Mutating a minibinder against a GntR family regulator

The starting design is a 77-residue minibinder that meets its target, a GntR family transcriptional regulator from Jiangellaceae, with three helices and a loop. All structures and changes in binding described here are computed, and none has been checked by experiment.

Target sequence: MVEITTDDPRPPYVQIADDIRAQIDAGALKAGEKLPSGRELSTRYGVASMTVQRAMQLLRSEGRVVSWQGRGNFIADAGPEDSTDTAARIAWLEQAVRGLTERVDSLDARLGKADRG

Starting design: SNNDSNRKVKVKFKDEQGKEMEVEITESLFKEIIKAVEEDTLDYEEHRKKINEQAGIDLTEDQFFAAAEKMLKIAEQ

Here is the predicted structure of the unmutated complex.
């Protein structure tokens, strides 16, 4: 873990999120792996507890971390489309395709009505 | 009146621009937020919504974390 510095113009919580993101990208933190507790991360980075909580919220909003109530924070899979479960990936893609198809059908119906003008 | 979880707590804090702000929430919600921090379950959307329901103010993300930080400081004293 890198030291949080005042030489960096970014807020400390952004520096923490960037460090964790870099570890995920480098494979040092793997999908499904549990992150240390907020208290432990606060100690490791030398920052207040709320600074860590904000970093975790940023990572959760990006889809990099998932929180399980009572169990902590975990490194997320890269998303359903990157899951090793092929059936889940197909189901997710099929839902996306259905949504797009419905939008195309709606547009097509409107263009047909416009031609009858 | 009953004085435990229904009591109100005033939390005065500053946002990122230095503006002084205040929210008034129940002691129950205050304790819930402190517990969420301790359990690593604090969630901006969930807890911002609860604050809005009680205080009538919809905090930005920066304002929410400033408020939560102040709540932690109050709880530690």
């Amino acid at each position: 873990m890198v030291e949080i510095t005042t030489d960096d113009p970014r807020p400390p919580y952004v520096q923490i999120a960037d460090d964790i993101r870099a570890q995920i990208d480098a494979g040092a933190l793997k999908a499904g792996e549990k992150l240390p507790s907020g208290r432990e991360l606060s100690t490791r980075y030398g920052v207040a507890s709320m600074t860590v909580q904000r970093a975790m919220q940023l990572l959760r909003s990006e889809g990099r971390v998932v929180s399980w109530q009572g169990r902590g924070n975990f490194i997320a899979d890269a998303g359903p489309e990157d899951s090793t479960d092929t059936a889940a990936r197909i189901a997710w893609l099929e839902q996306a395709v259905r949504g797009l198809t419905e939008r195309v059908d709606s547009l097509d119906a409107r263009l047909g009505k416009a031609d009858r003008g | 009146s009953n004085n435990d979880s229904n009591r109100k707590v005033k939390v005065k804090f500053k946002d990122e621009q230095g503006k002084e702000m205040e929210v008034e929430i129940t002691e129950s919600l205050f304790k819930e937020i402190i517990k969420a921090v301790e359990e690593d379950t604090l969630d901006y959307e969930e807890h911002r919504k609860k604050i809005n329901e009680q205080a009538g103010i919809d905090l930005t993300e920066d304002q929410f974390f400033a408020a939560a930080e102040k709540m932690l400081k109050i709880a530690e004293q």

The binder's Val37 (helix 2), Leu42 (the following loop) and Phe65, Ala68, Glu69 and Leu72 (helix 4) gather around the target's Met50. Binder Asp62 forms a salt bridge with target Arg54, while the backbones of Leu42 and Tyr44 hydrogen-bond to the target's Arg60 and Gln57. Each mutant is compared with the baseline, the best design so far, and all mutations are in the binder.

1. True or false: Val37Ile + Asp40Gly + Glu46Leu is predicted to favor binding over the starting design. True, and this mutant becomes the baseline. Ile37 keeps the contact with target Met50, and Leu46 in helix 3 rests on target Gln69, where glutamate had no steady partner. Asp40 hydrogen-bonded to the target's Gly38 and Gln53; Gly40 instead bonds through its backbone to target Asn73. The pose shifts, costing the contacts of binder Thr41 with Gln69 and Leu72 with Met50, but the binder's Glu38 and Glu39 gain backbone-to-backbone hydrogen bonds with the target's Gly38–Arg39 segment. Glycine may allow this closer approach, though no mutation is isolated.

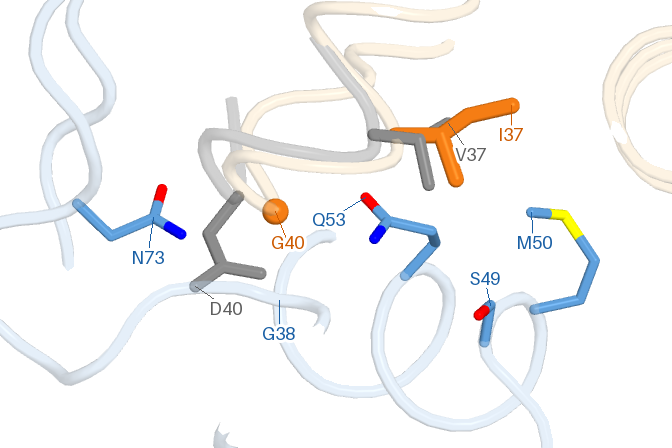
Asp40Gly and Val37Ile near target Gly38, Met50, Gln53 and Asn73, with the old binder laid onto the new pose, old side chains gray, new ones orange and target residues blue. These views use one predicted model apiece and draw its polar contacts as dashes; the text follows the consensus of the predictions, so the two can differ.

2. Does Glu39Asp + Leu42Pro + Glu53Lys make this a weaker binder in the model? Yes, far weaker, and no reliable pose emerges. In the baseline, Glu39 reaches the backbone of target Gly70, and Leu42's backbone bonds to the target's Gln53 and Arg60. Aspartate may be too short, and proline, which lacks an amide hydrogen, may disrupt the loop's bonding. Binder Glu53 only grazes the target.

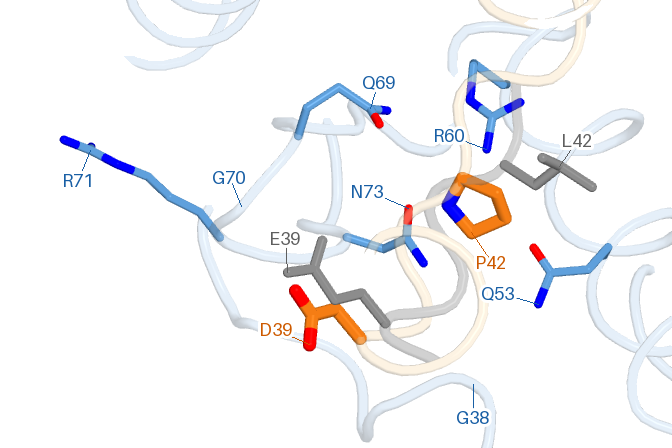
Glu39Asp and Leu42Pro laid onto the baseline's pose, near target Gly38, Gln53, Arg60 and Gly70.

3. What is the computed verdict on Glu53Lys alone? Neutral, so the baseline stays. This helix 3 glutamate just brushes target Arg110, and lysine finds no lasting contact. That points to the other two mutations as the trouble in mutant 2.

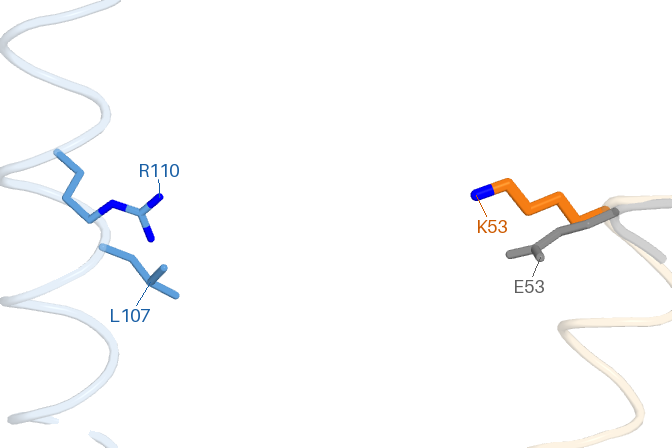
Glu53Lys with target Leu107 and Arg110.

4. How would you describe the predicted impact of Glu38Ile + Leu46Met + Lys50Trp? Negative, most likely. Ile38 keeps its backbone bonds but trades a salt bridge with target Arg39 for simple packing. Met46 lies on target Gln69 as leucine did, and binder position 50 has no steady contact either way. Binder Thr41 gains a hydrogen bond to Gln69, while Asp43 loses its packing on target Arg60. The missing charge pair is a plausible cause.

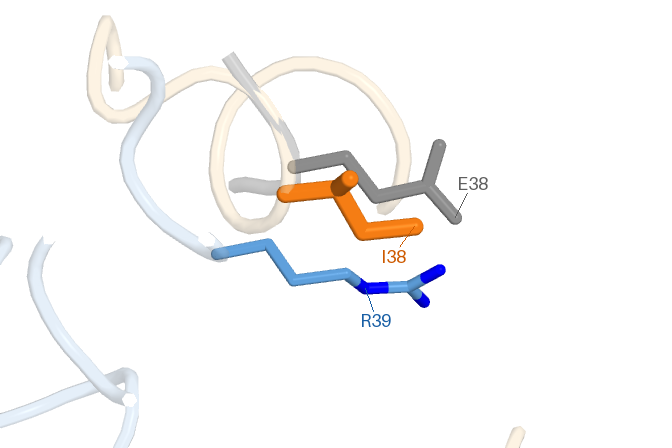
Glu38Ile beside target Arg39.

5. Does Ser1Glu + Glu38Trp + His47Tyr leave the modelled affinity intact? No, it drops sharply. Trp38 lies against target Arg39 but forfeits the salt bridge and the backbone bond to target Gly38, and binder Asp43 again slips off Arg60. Tyr47 keeps histidine's hydrogen bond to target Gln69 and adds packing, while position 1 makes no steady contact. Suspicion falls on the bulky, uncharged Trp38.

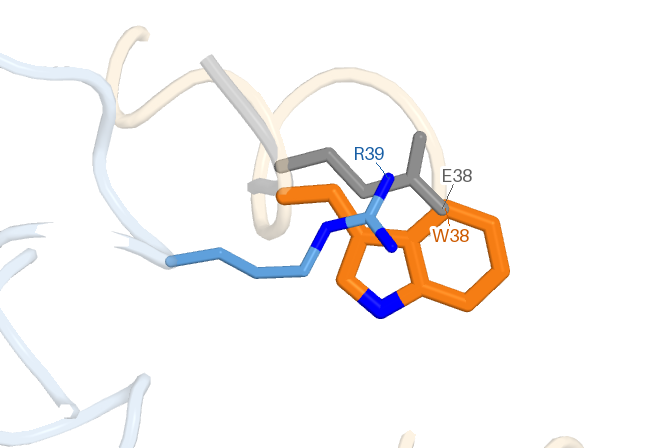
Glu38Trp beside target Arg39.

6. If Glu38Asp were made, would predicted binding suffer? No, it would improve, and this becomes the baseline. Asp38 keeps both backbone bonds and the salt bridge, and also packs against target Arg39. Binder Thr41 gains a hydrogen bond to target Gln69. The shorter acid seems to hold the arginine more snugly without giving up charge.

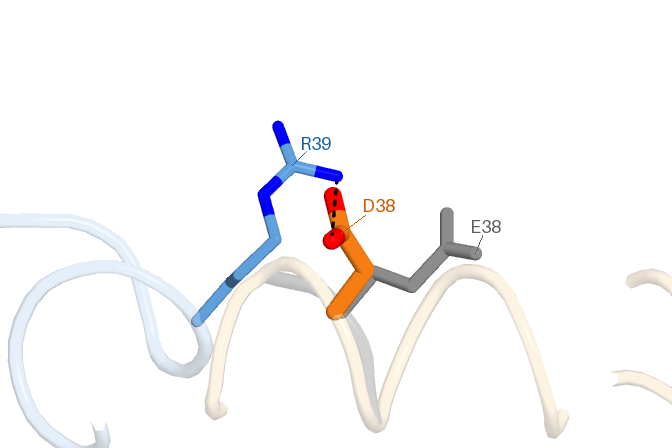
Glu38Asp beside target Arg39.

7. True or false: relative to the baseline, Phe65Leu + Glu69Gln + Leu72Gln is expected to favor binding. False; it is expected to disfavor it. In helix 4, Phe65 spans the target's Gln53 and Arg54, whereas Leu65 reaches only Arg54. Binder Gln69 stays on target Met50 and Gln72 adds a hydrogen bond to target Ser49, but Tyr44 loses its backbone bond to target Gln57. The new polar contact apparently cannot make up for these losses.

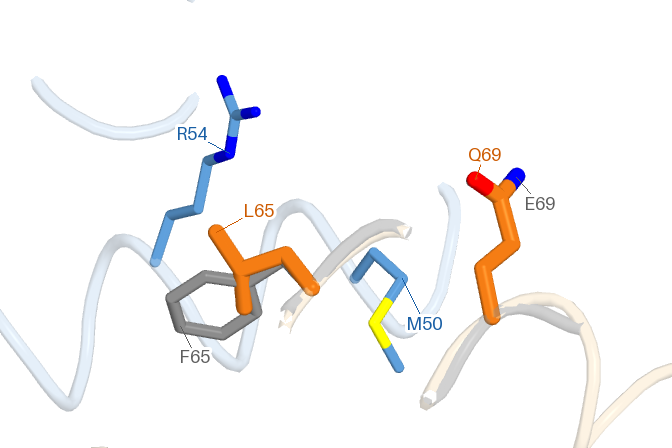
Phe65Leu and Glu69Gln near target Met50 and Arg54, with the old binder laid onto the new pose.

8. Does Lys35Arg + Asp38Gln + Gly40Phe weaken the computed binding? Yes, greatly, leaving no trustworthy pose. Lys35 hardly meets target Gly70, so the others are likelier causes: glutamine cannot form the salt bridge with target Arg39, and phenylalanine puts a ring where the binder's backbone runs close to the target.

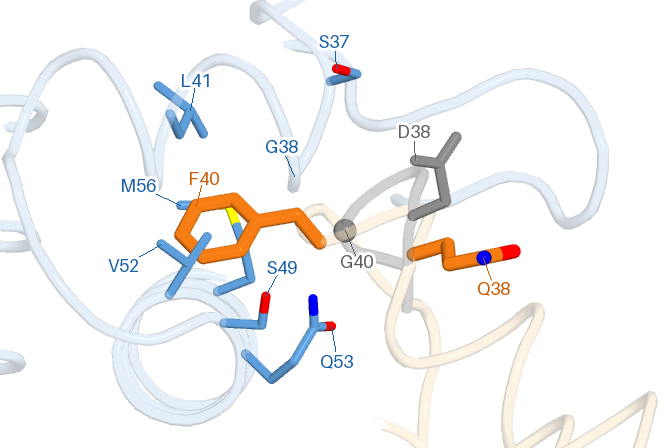
Gly40Phe and Asp38Gln laid onto the baseline's pose, near target Ser37, Gly38, Ser49 and Gln53.

9. And the predicted verdict on Gly40Tyr? Detrimental. Tyr40 keeps the backbone bond to target Asn73, packs against the target's Gly38, Arg39, Ser49, Val52 and Gln53, and hydrogen-bonds to Ser49. Yet the binder's Asp38 and Glu39 lose their backbone bonds to Gly38 and Arg39. The ring seems to wedge the two backbones apart, costing more than its contacts earn.

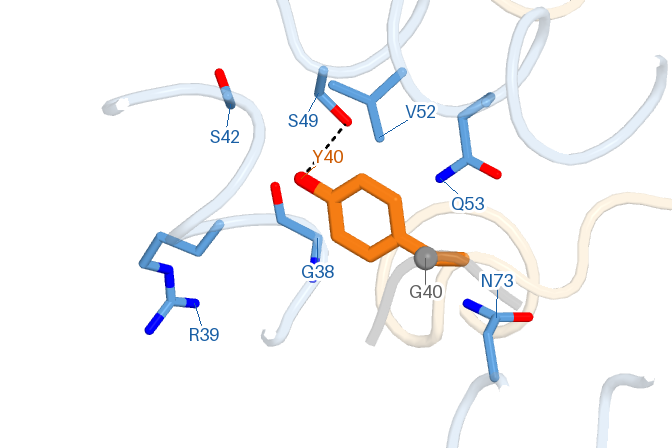
Gly40Tyr among target Gly38, Arg39, Ser49, Val52, Gln53 and Asn73.

10. What impact should Glu39Ser + Gly40Asn + Thr41His have on binding, by prediction? A strongly negative one, most likely, and the model cannot place the binder with confidence. Serine probably falls short of target Gly70, and asparagine may crowd the glycine's spot. Histidine replaces a threonine that nestles against the target's Ser67 and Gly72 and bonds to Gln69. The blame cannot be divided among them.

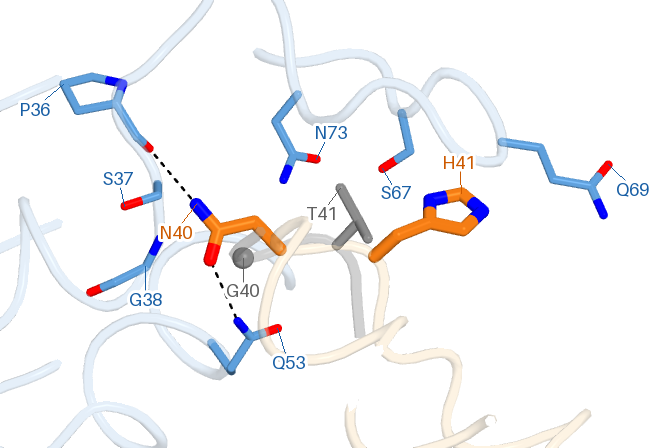
Thr41His and Gly40Asn near target Gly38, Ser67, Gln69 and Asn73.

11. Is the expected affinity intact after Thr41Ser? No, it falls steeply. Ser41 keeps the backbone bond to target Gln69 but loses the side-chain bond and the packing on the target's Ser67 and Gly72. Threonine's extra methyl group probably both fills space against these strands and holds the hydroxyl in position.

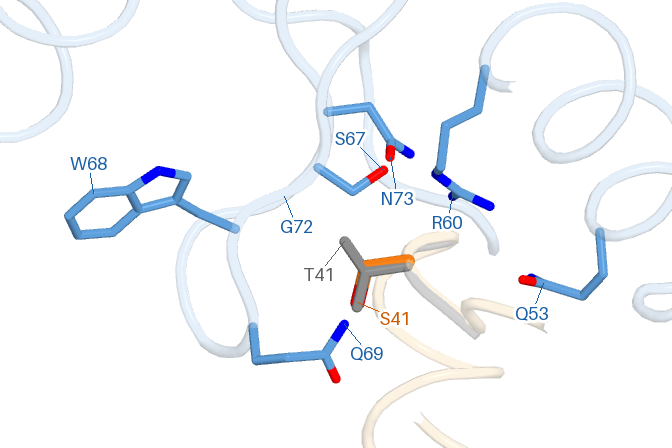
Thr41Ser near target Ser67, Gln69 and Gly72.

12. With Ile37Thr + Asp38Thr, would binding suffer in the model? Yes, badly. Thr37 still touches target Met50 but lacks the backbone bond to target Gln53. Thr38 has no steady contact, so the salt bridge and backbone bonds at target Gly38–Arg39 vanish, and binder Leu46 leaves Gln69. The end of helix 2 appears to lose its grip, through either mutation or both.

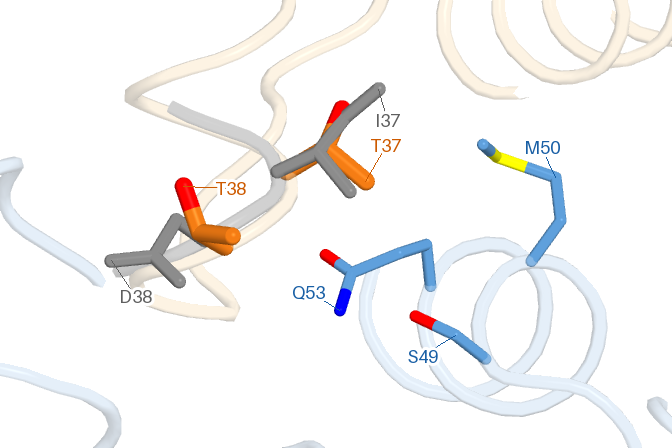
Ile37Thr and Asp38Thr near target Ser49, Met50 and Gln53, with the old binder laid onto the new pose.

13. True or false: Asp38Tyr + Leu46His + Asp62Tyr would favor binding, as computed. False; the prediction is far worse, with no dependable pose. The mutant removes the acids that pair with the target's Arg39 and Arg54, along with the leucine on target Gln69. Losing both salt bridges at once is a likely explanation.

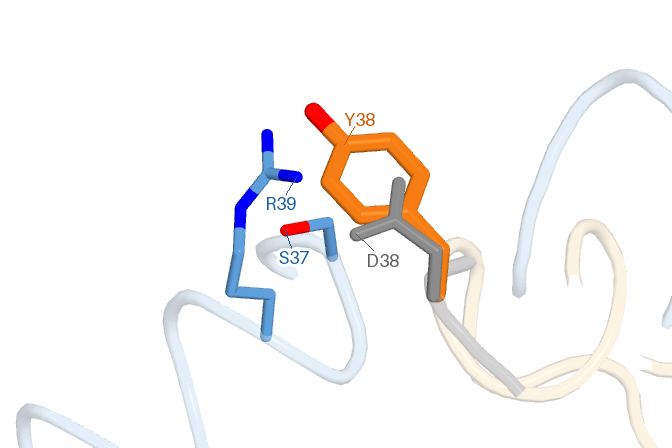
Asp38Tyr laid onto the baseline's pose, near target Ser37 and Arg39.

14. Does Ala68Ile make for a weaker predicted binder? Yes, much weaker. Ile68 packs on target Met50 as alanine did, but binder His47 loses its hydrogen bond to target Gln69 and Phe65 comes away from target Gln53. The branched side chain may be too large here, nudging the binder out of position.

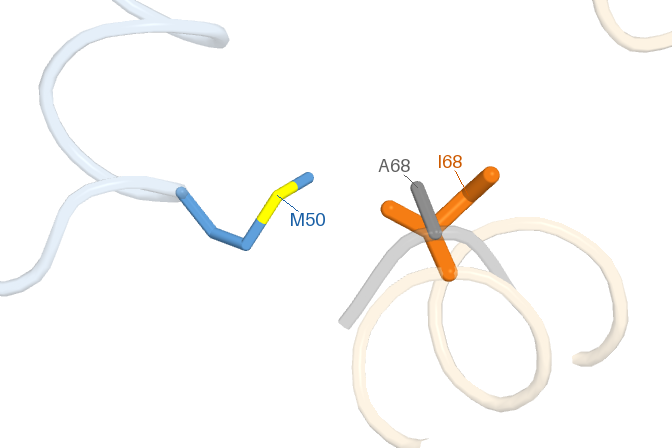
Ala68Ile against target Met50.

15. What verdict does the model give Ile37Val? Neutral, and the baseline keeps isoleucine. Valine makes the same contact with target Met50 and the same backbone bond to target Gln53. This suggests that mutant 1 owed its gain mainly to its other mutations.

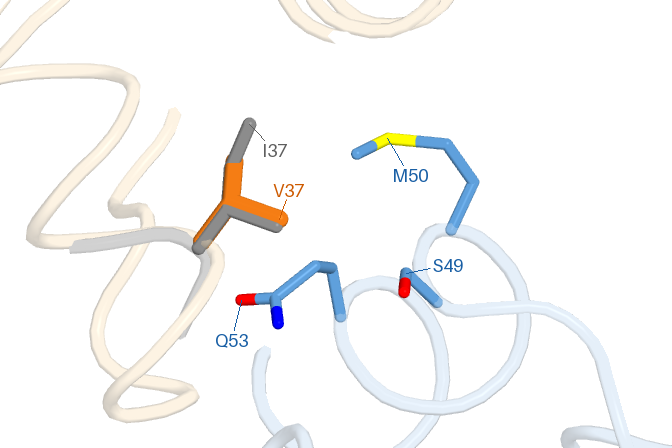
Ile37Val near target Ser49, Met50 and Gln53.

16. How would you describe the expected effect of Leu42Tyr + Arg48Gly on binding? Positive, most likely, and both are kept. Tyr42 preserves the backbone bonds to the target's Gln53 and Arg60 and the packing on Gln53, but drops leucine's contact with Met50. Position 48 in helix 3 has no steady target contact before or after. The contacts do not explain the gain, and neither mutation can be credited alone.

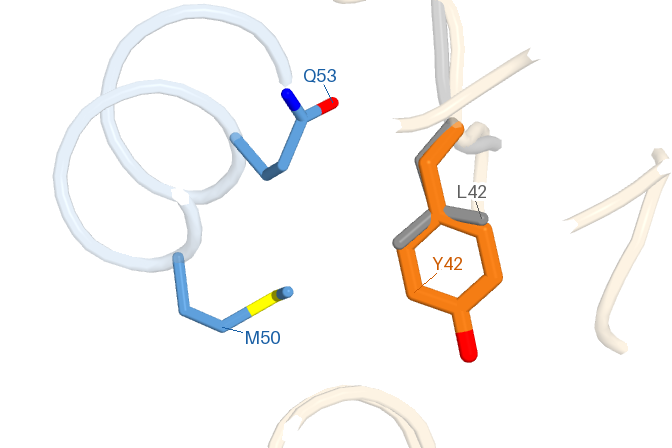
Leu42Tyr near target Met50 and Gln53.

Mutant 16 is the best design overall, predicted to bind far better than the start, with a confidently modelled interface. It carries Val37Ile + Glu38Asp + Asp40Gly + Leu42Tyr + Glu46Leu + Arg48Gly.

Final design: SNNDSNRKVKVKFKDEQGKEMEVEITESLFKEIIKAIDEGTYDYELHGKKINEQAGIDLTEDQFFAAAEKMLKIAEQ

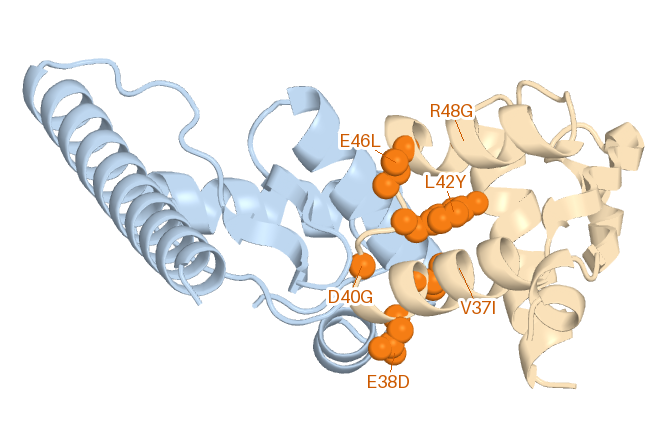
The whole final complex, with the target pale blue, the binder pale orange and the side chains that differ from the start as orange spheres.

What does this target want from a binder? The predictions favor a close backbone fit along binder positions 37 to 42. That means isoleucine or valine at 37 on target Met50, an acid at 38 (preferably aspartate) for target Arg39, glycine at 40, and threonine at 41 against the target's Ser67, Gln69 and Gly72. The best design also keeps Glu39 for target Gly70, Tyr42 with its backbone bonded to the target's Gln53 and Arg60, and Leu46 and His47 on target Gln69. Its Asp43 pairs with target Arg60, and its Glu16 and Asp62 with target Arg54. In helix 4, the predictions favor a small residue at 68 and, less certainly, phenylalanine at 65.

They disfavor bulk at 40 or 68 and serine at 41. Uncharged residues at 38 and proline at 42 also fare poorly, though only tested alongside other mutations. Above all, they disfavor side-chain contacts gained at the expense of the backbone hydrogen bonds to the target's Gly38 and Arg39.